The target, pectate trisaccharide-lyase from Thermotoga sp.: SLNDKPVGFASVPTADLPEGTVGGLGGEIVFVRTAEELEKYTTAEGKYVIVVDGTIVFEPKREIKVLSDKTIVGINDAKIVGGGLVIKDAQNVIIRNIHFEGFYMEDDPQGKKYDFDYINAENSHHIWIDHCTFVNGNDGAVDIKKYSNYITVSWCKFVDHDKVSLVGSSDKEDPEQAGQAYKVTYHHNYFKNCIQRMPRIRFGMAHVFNNFYSMGLRTGVSGNVFPIYGVASAMGAKVHVEGNYFMGYGAVMAEAGIAFLPTRIMGPVEGYLTLGEGDAKNKFYYCKEPETRPVEEGKPAFDPHEYYDYTLDPVDDVPKIVVDGAGAGKLVFEDLMSSK

The starting design, a 94-residue minibinder: DKLDSLKDYISPEALKKLKEYYEKHKKLLQAFFKKHFGPEGKFAKGEVTDDDEETPEFKAFNKFVLFLRDDLGLTDEQVFRAIAAAYQQSKAEQ

A model of the two together, with the target as the first chain:
């Protein structure tokens, strides 16, 4: 439903957004079928519900800017091929039910030459990215930079991607300002055959819950193919990881002494990371011992309930729930379908 | 020969090609396994960096995996078994 609301940091009200992230709800509903039409409305002033109808193929290396108060939703197996979206100096943006592919650059398999992201948020806040699929991009799938804040990434599917989601792009950002930013939530996401950064965060706060990590080999590429790590915390970030299901490489590799690292503490200023306990526990299969570093022994790195309400699914149910529900093509917006 | 452990999991033709590939690229694959695999290796300790990914031995490992998957057409299970066998072969040779 267009009236659906995020769970997580994107739901947190502020003075300017008393209902949290609502996007373009209540604005003009427009249907777009080309990159030019999409850009026309993503850069128009005011509230818009922008309905991506079918496949939009971008010119090579194109990124489209998205201004404040927009809802971008897909119908009819909506795809964005060969390009990305940049949310910069903006607020209150919802992106849902879109499949992103075709941004992989054969001449830049490590993503260091072009630095293209499917979705890049810079100096922006209150963003909900939901029920999207991201297949094998150039650099990031969802990158969150320049003090962006109050962001939820939920029910998304990431497939065969190297550097999935970076939060905070530099160790040199001001610790006080950055420490008040980068509040992010990742829940019910399906990370399949991805290499790293699921997510990697500097400075802020990350709540990572009820995600399914399924680590086979990355396919269809000439770059990195062997998964390295899942969730990483650096530069004093506070990360709480609960109710996630981590499936590593399987018994053969584990018997050889090689296993997927589900959580990682990084320098040069170490981050914090805590795991859920009891009913909030994670499950790890064929993984290395998760790395942790509490702020205070016996307590989560931060308590997400201080910011928003949420309910954990039982971890044993997570693989089925996430495989069935995550990604583009799982939502139906009946009011927008012309054929009904 | 530790690679012979694969005889029950992949075809004789695939095993022959795998052995030829391993011998041709042995120096870099051994360097990769020594640096990254094993209980004190960077992969096992979670210490792989972006700089490590740019080294010749790391690139050789990625190409070995692509050879197994794309040229030999192996399933993920078979590829993991081949990687483990190559690692054991490398250890036996050192």

The site was mostly loops. Target residues M215 to Y229 presented hydrophobic side chains, notably L217, V225, F226 and I228, and a helix added V252, M253 and A256. K112, K163 and R197 supplied positive charge. Every residue named here with a number above 94 is the target's, and the rest are the binder's. All structures and changes in binding were computed, with none measured experimentally.

## Trial 1: E53→Q, R69→Y, F80→V

In the starting binder, E53 hydrogen-bonded to target Q196 and N224, R69 bonded to the R218 backbone, and F80 lay against G216, L217, F226, Y249 and M253. Replacing all three reduced predicted binding. Q53 kept its hydrogen bonds, but Y69 lost the backbone bond and V80 reached only V252 and M253. Valine probably underfilled the ring's space, though the effects could not be separated.

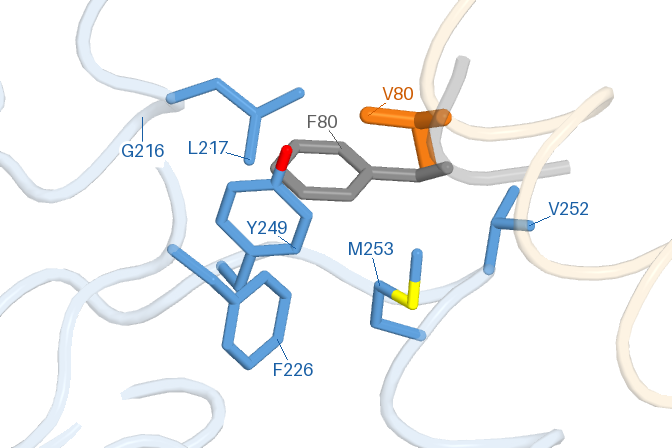
F80→V, with the old side chain gray, the new one orange, and target residues including L217, F226 and M253 blue. Here and below, any dashes link polar atoms that lie close in one sampled model; the text goes by what most predictions agree on, which may be fewer bonds.

## Trial 2: N62→D

The binder's N62 hydrogen-bonded to N224. With aspartate there, computed binding went down. D62 bonded to the V225 backbone and merely touched N224, suggesting that this loop preferred a neutral amide, which can donate hydrogen bonds as well as accept them.

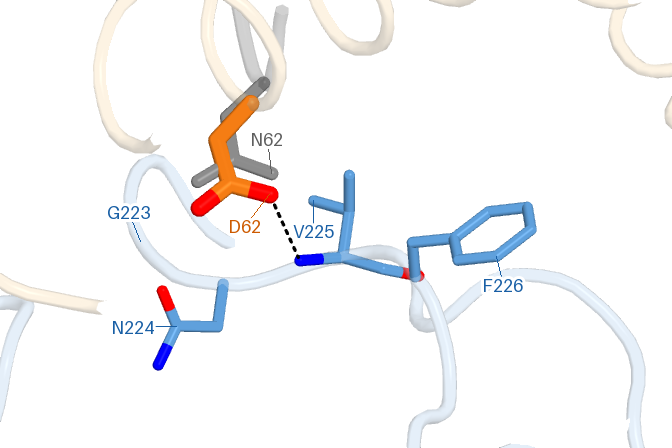
N62→D beside target G223, N224, V225 and F226.

## Trial 3: A31→E, V48→Y, E54→D

A31 had no lasting target contact. The loop residue V48 touched I228 and made a backbone hydrogen bond with R264, while E54 formed a salt bridge with K112. The variant was a better predicted binder and became the running best.

Y48 kept valine's contacts and reached Y229, D54 retained the salt bridge, and E31 stayed off the interface. The ring may have covered more surface, or the shorter acid settled better against K112; neither was tested alone.

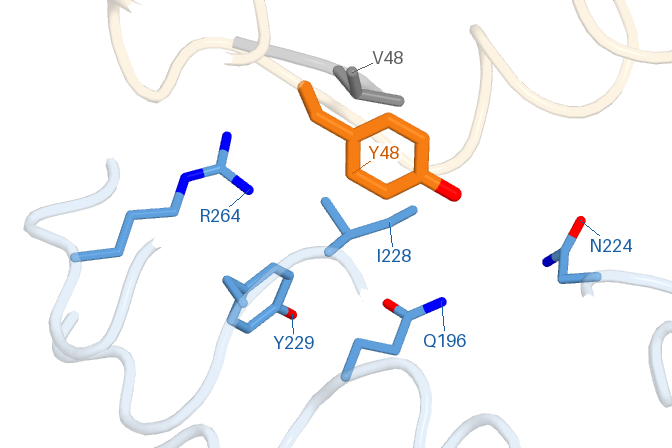
V48→Y near target I228, Y229 and R264.

## Trial 4: Q88→L

Q88, on the binder's fifth helix, only grazed A256. Leucine improved predicted binding and was carried forward with the previous three replacements. L88 rested against A256, whose methyl group presumably suited a hydrocarbon neighbour better than a polar amide.

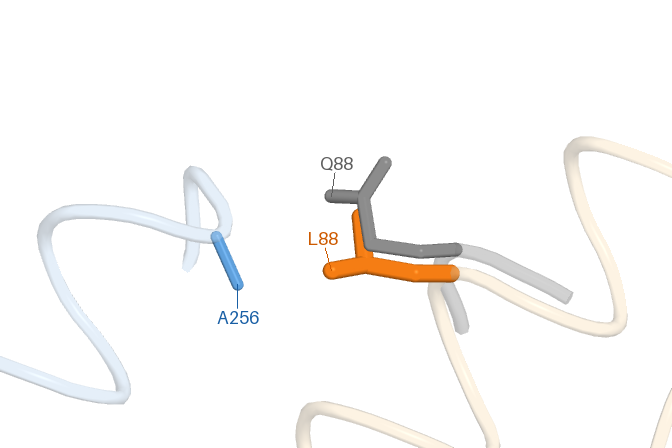
Q88→L beside target A256.

## Trial 5: L66→F, F80→Y, I83→Y

L66 touched S222, F80 lay against G216, L217 and M253, and I83 also met M253. By the model, the variant was far less likely to bind. It could not be placed reliably on the target, leaving no contacts to interpret. Crowding from three larger side chains was one possibility.

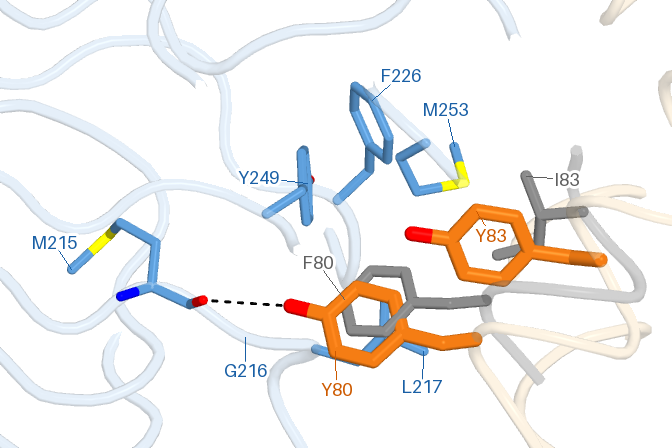
F80→Y and I83→Y with target G216, L217, F226 and M253.

## Trial 6: D50→S

D50 made a salt bridge with R197 and a backbone hydrogen bond with K112. Serine gave a poorer predicted binder. The backbone bond survived but the salt bridge did not, so the negative charge was probably what mattered.

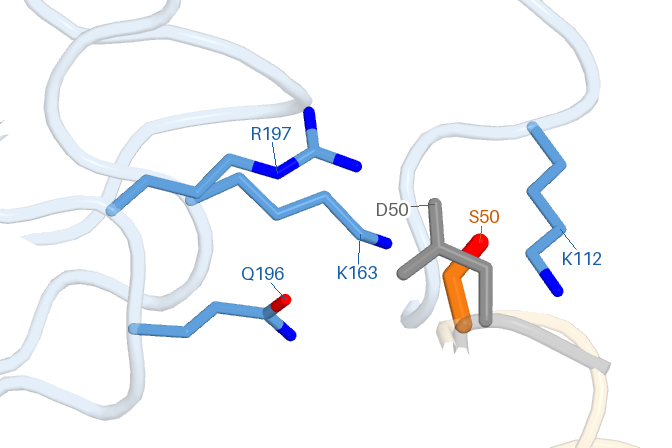
D50→S near target K112, K163 and R197.

## Trial 7: E53→L, V65→W, L88→R

In the running best, E53 paired with K112 and K163, hydrogen-bonded to N224 and touched Q110, although it lay near the acidic D162. V65 contacted L217 and V225, and L88 met A256. Computed binding fell sharply.

L53 touched Q110 and N224 without any polar bonds, W65 extended to R218 and T219, and R88 left A256. Losing the lysine pairings plausibly outweighed tryptophan's added surface, but any of the replacements could have contributed.

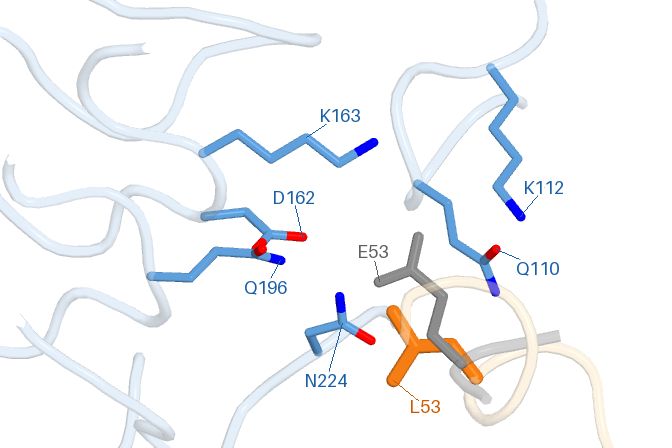
E53→L among target Q110, K112, K163 and N224.

## Trial 8: F43→Y

F43, in a binder loop, sat against F226 and I228. Adding a hydroxyl reduced predicted binding. Y43 hydrogen-bonded to Y249 and the A259 backbone and touched K288, but left F226. The new bonds apparently did not repay the lost aromatic contact and the cost of taking a hydroxyl out of water.

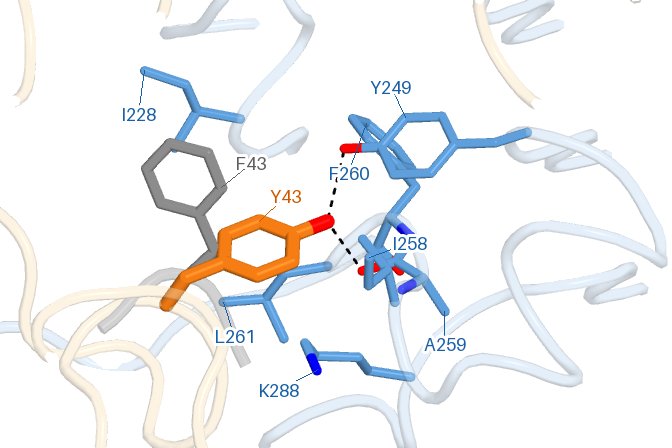
F43→Y with target I228, Y249, A259 and K288.

## Trial 9: L66→M

L66 leaned on S222. With methionine, predicted binding was essentially unchanged, and the running best kept leucine. M66 made the same contact, suggesting that either medium-sized nonpolar chain could serve.

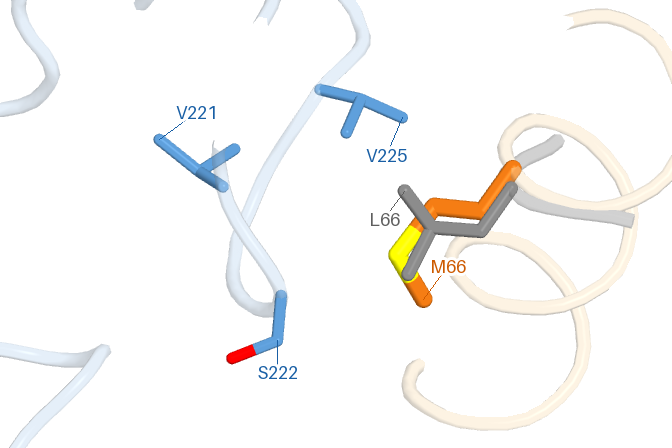
L66→M beside target V221, S222 and V225.

## Trial 10: F37→M, Y48→F, L88→R

F37 contacted F226 and I258, Y48 engaged I228 and R264, and L88 touched A256. Together these replacements made a much poorer predicted binder. Each new residue kept its predecessor's partners, so the contacts offered little explanation for the drop.

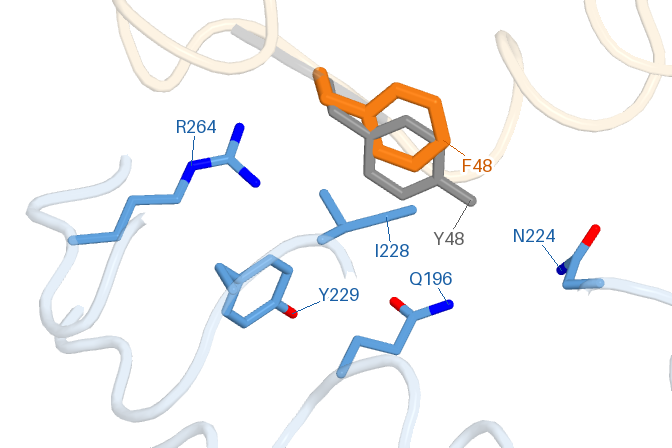
Y48→F near target I228, Y229 and R264.

## Trial 11: F43→Y, D54→N, A84→S

F43 rested on F226 and I228, D54 paired with K112, and A84 brushed V252, M253 and A256. Predicted binding was greatly reduced. Y43 again bonded to Y249, this time keeping F226, and S84 remained peripheral. Neutral N54 could form no salt bridge, and E53 also lost K112. That loss of charge pairing may have compounded a tyrosine already unfavorable alone.

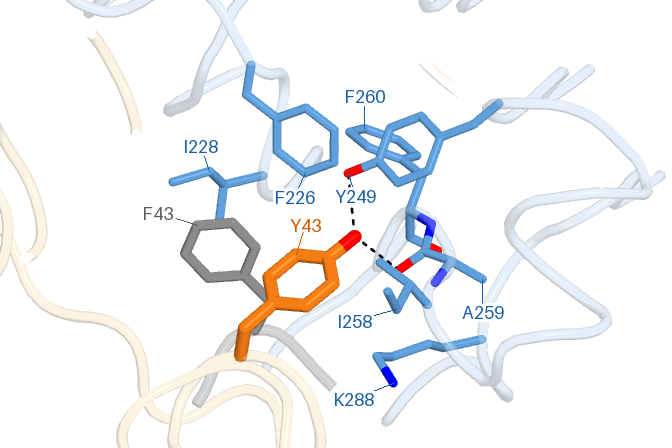
F43→Y among target F226, I228, Y249 and I258.

## Trial 12: F43→L

Leucine replaced the ring that lay against F226 and I228. The design was less likely to bind, by the model. L43 held I228 but not F226, which suggested that hydrophobicity was insufficient without phenylalanine's reach and flat face.

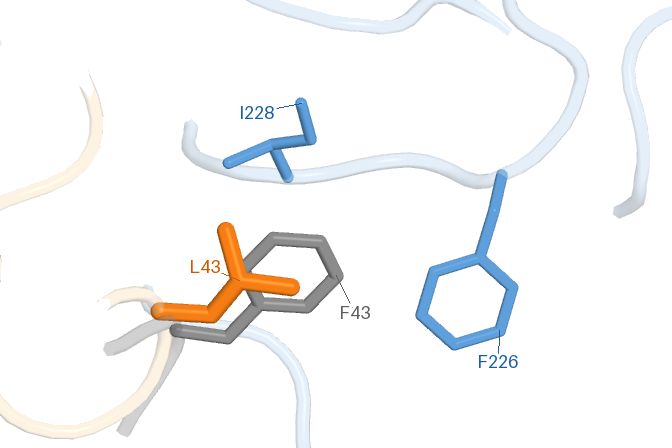
F43→L beside target F226 and I228.

## Trial 13: H36→Y, E53→T, F58→W

H36 had no persistent target partner, E53 engaged both lysines and N224, and F58 skimmed N224 and I228. Computed binding went down steeply. Y36 found no partner either, W58 met I228, and T53 made only a hydrogen bond to K112. The binder's N62 also lost its bond to N224. A weakened polar network was a likely cause, although threonine's share was not isolated.

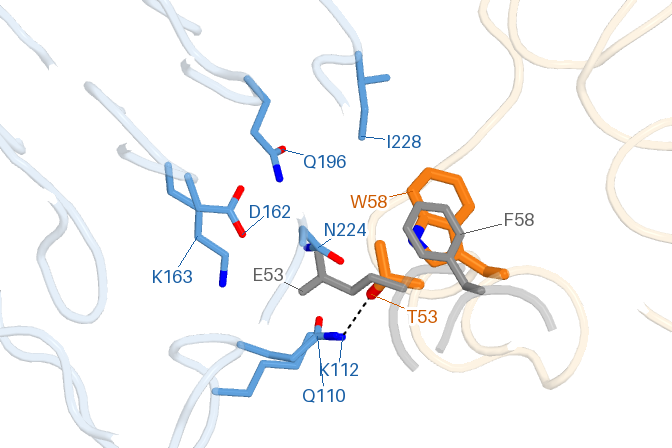
E53→T and F58→W with target K112, K163, N224 and I228.

## Trial 14: Y48→M, F61→Y, L66→E

Y48 engaged I228 and R264, F61 lay against F226, and L66 touched S222. The result was a far poorer predicted binder, with no trustworthy arrangement on the target. A hydroxyl beside F226, a charge at position 66 or the missing ring at 48 could each have been costly.

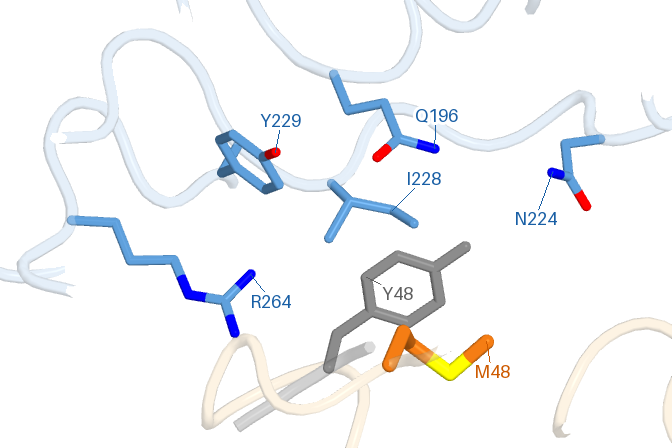
Y48→M near target I228, Y229 and R264.

## Trial 15: E53→W

This replacement changed only the glutamate that linked K112, K163 and N224. The model rated the variant much less likely to bind. W53 spread across I195, Q196, N224 and I228, without the salt bridges or hydrogen bond. Bulk seemed a poor substitute for charge, consistent with the earlier trials that removed this acid.

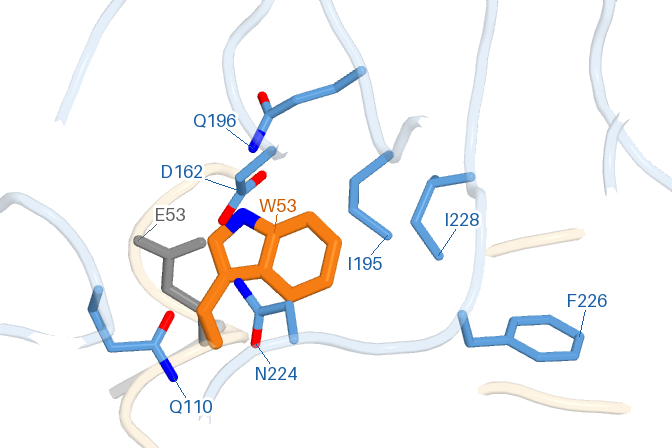
E53→W among target I195, Q196, N224 and I228.

## Trial 16: G38→L

G38, in a binder loop, made glancing contact with G257. Computed binding went down with leucine, which found no stable target partner. The contacts explained little, but glycine may have allowed a backbone shape that leucine resisted.

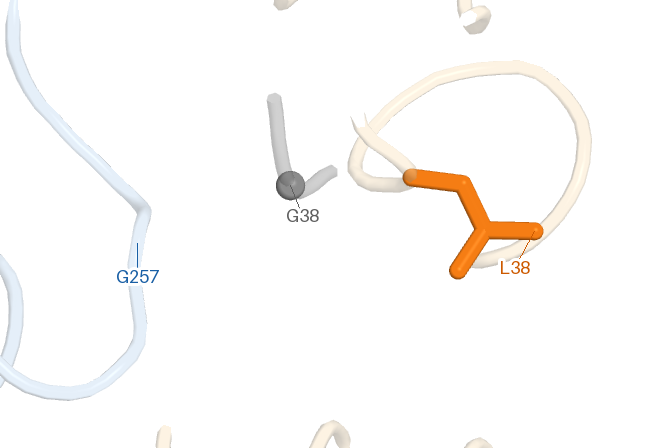
G38→L beside target G257.

## The final design

The best design overall came from trial 4 and carried A31→E, V48→Y, E54→D and Q88→L. It was a far better predicted binder than the start, and its interface was modelled with confidence.

Its sequence: DKLDSLKDYISPEALKKLKEYYEKHKKLLQEFFKKHFGPEGKFAKGEYTDDDEDTPEFKAFNKFVLFLRDDLGLTDEQVFRAIAAAYLQSKAEQ

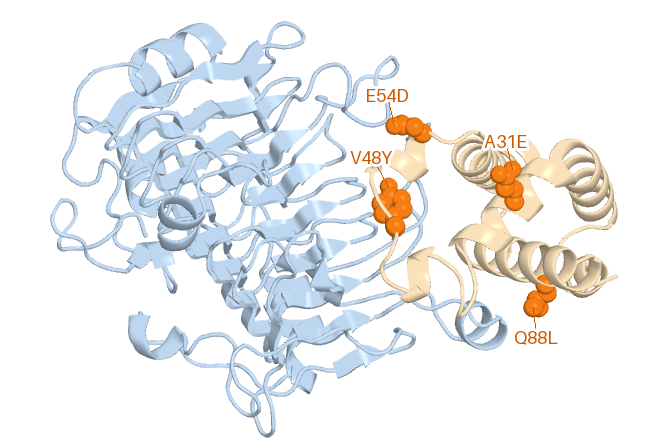
The final complex, with the target pale blue, the binder pale orange and side chains differing from the start as orange spheres.

## What the predictions favored

The predictions favored an acidic third helix in the binder, with D50 facing target R197, E53 reaching K112 and K163, and D54 pairing with K112. Single replacements supported this at positions 50 and 53, and also favored an amide at 62 for N224.

The preferred design covered the target's hydrophobic surface with rings: F37, F43 and F61 around F226, Y48 on I228, and F80 against L217 and M253. Smaller nonpolar residues at 65, 79 and 83 filled in, while R69 bonded to the R218 backbone. Among the nonpolar choices, the clearest evidence was for phenylalanine at 43 and leucine at 88; position 66 accepted leucine or methionine.

The predictions argued against neutralizing the acids or putting leucine in place of G38 and, less certainly, against arginine at 88 or changing F80. Extra contacts generally did not help when they came at the expense of a salt bridge or a well-seated ring.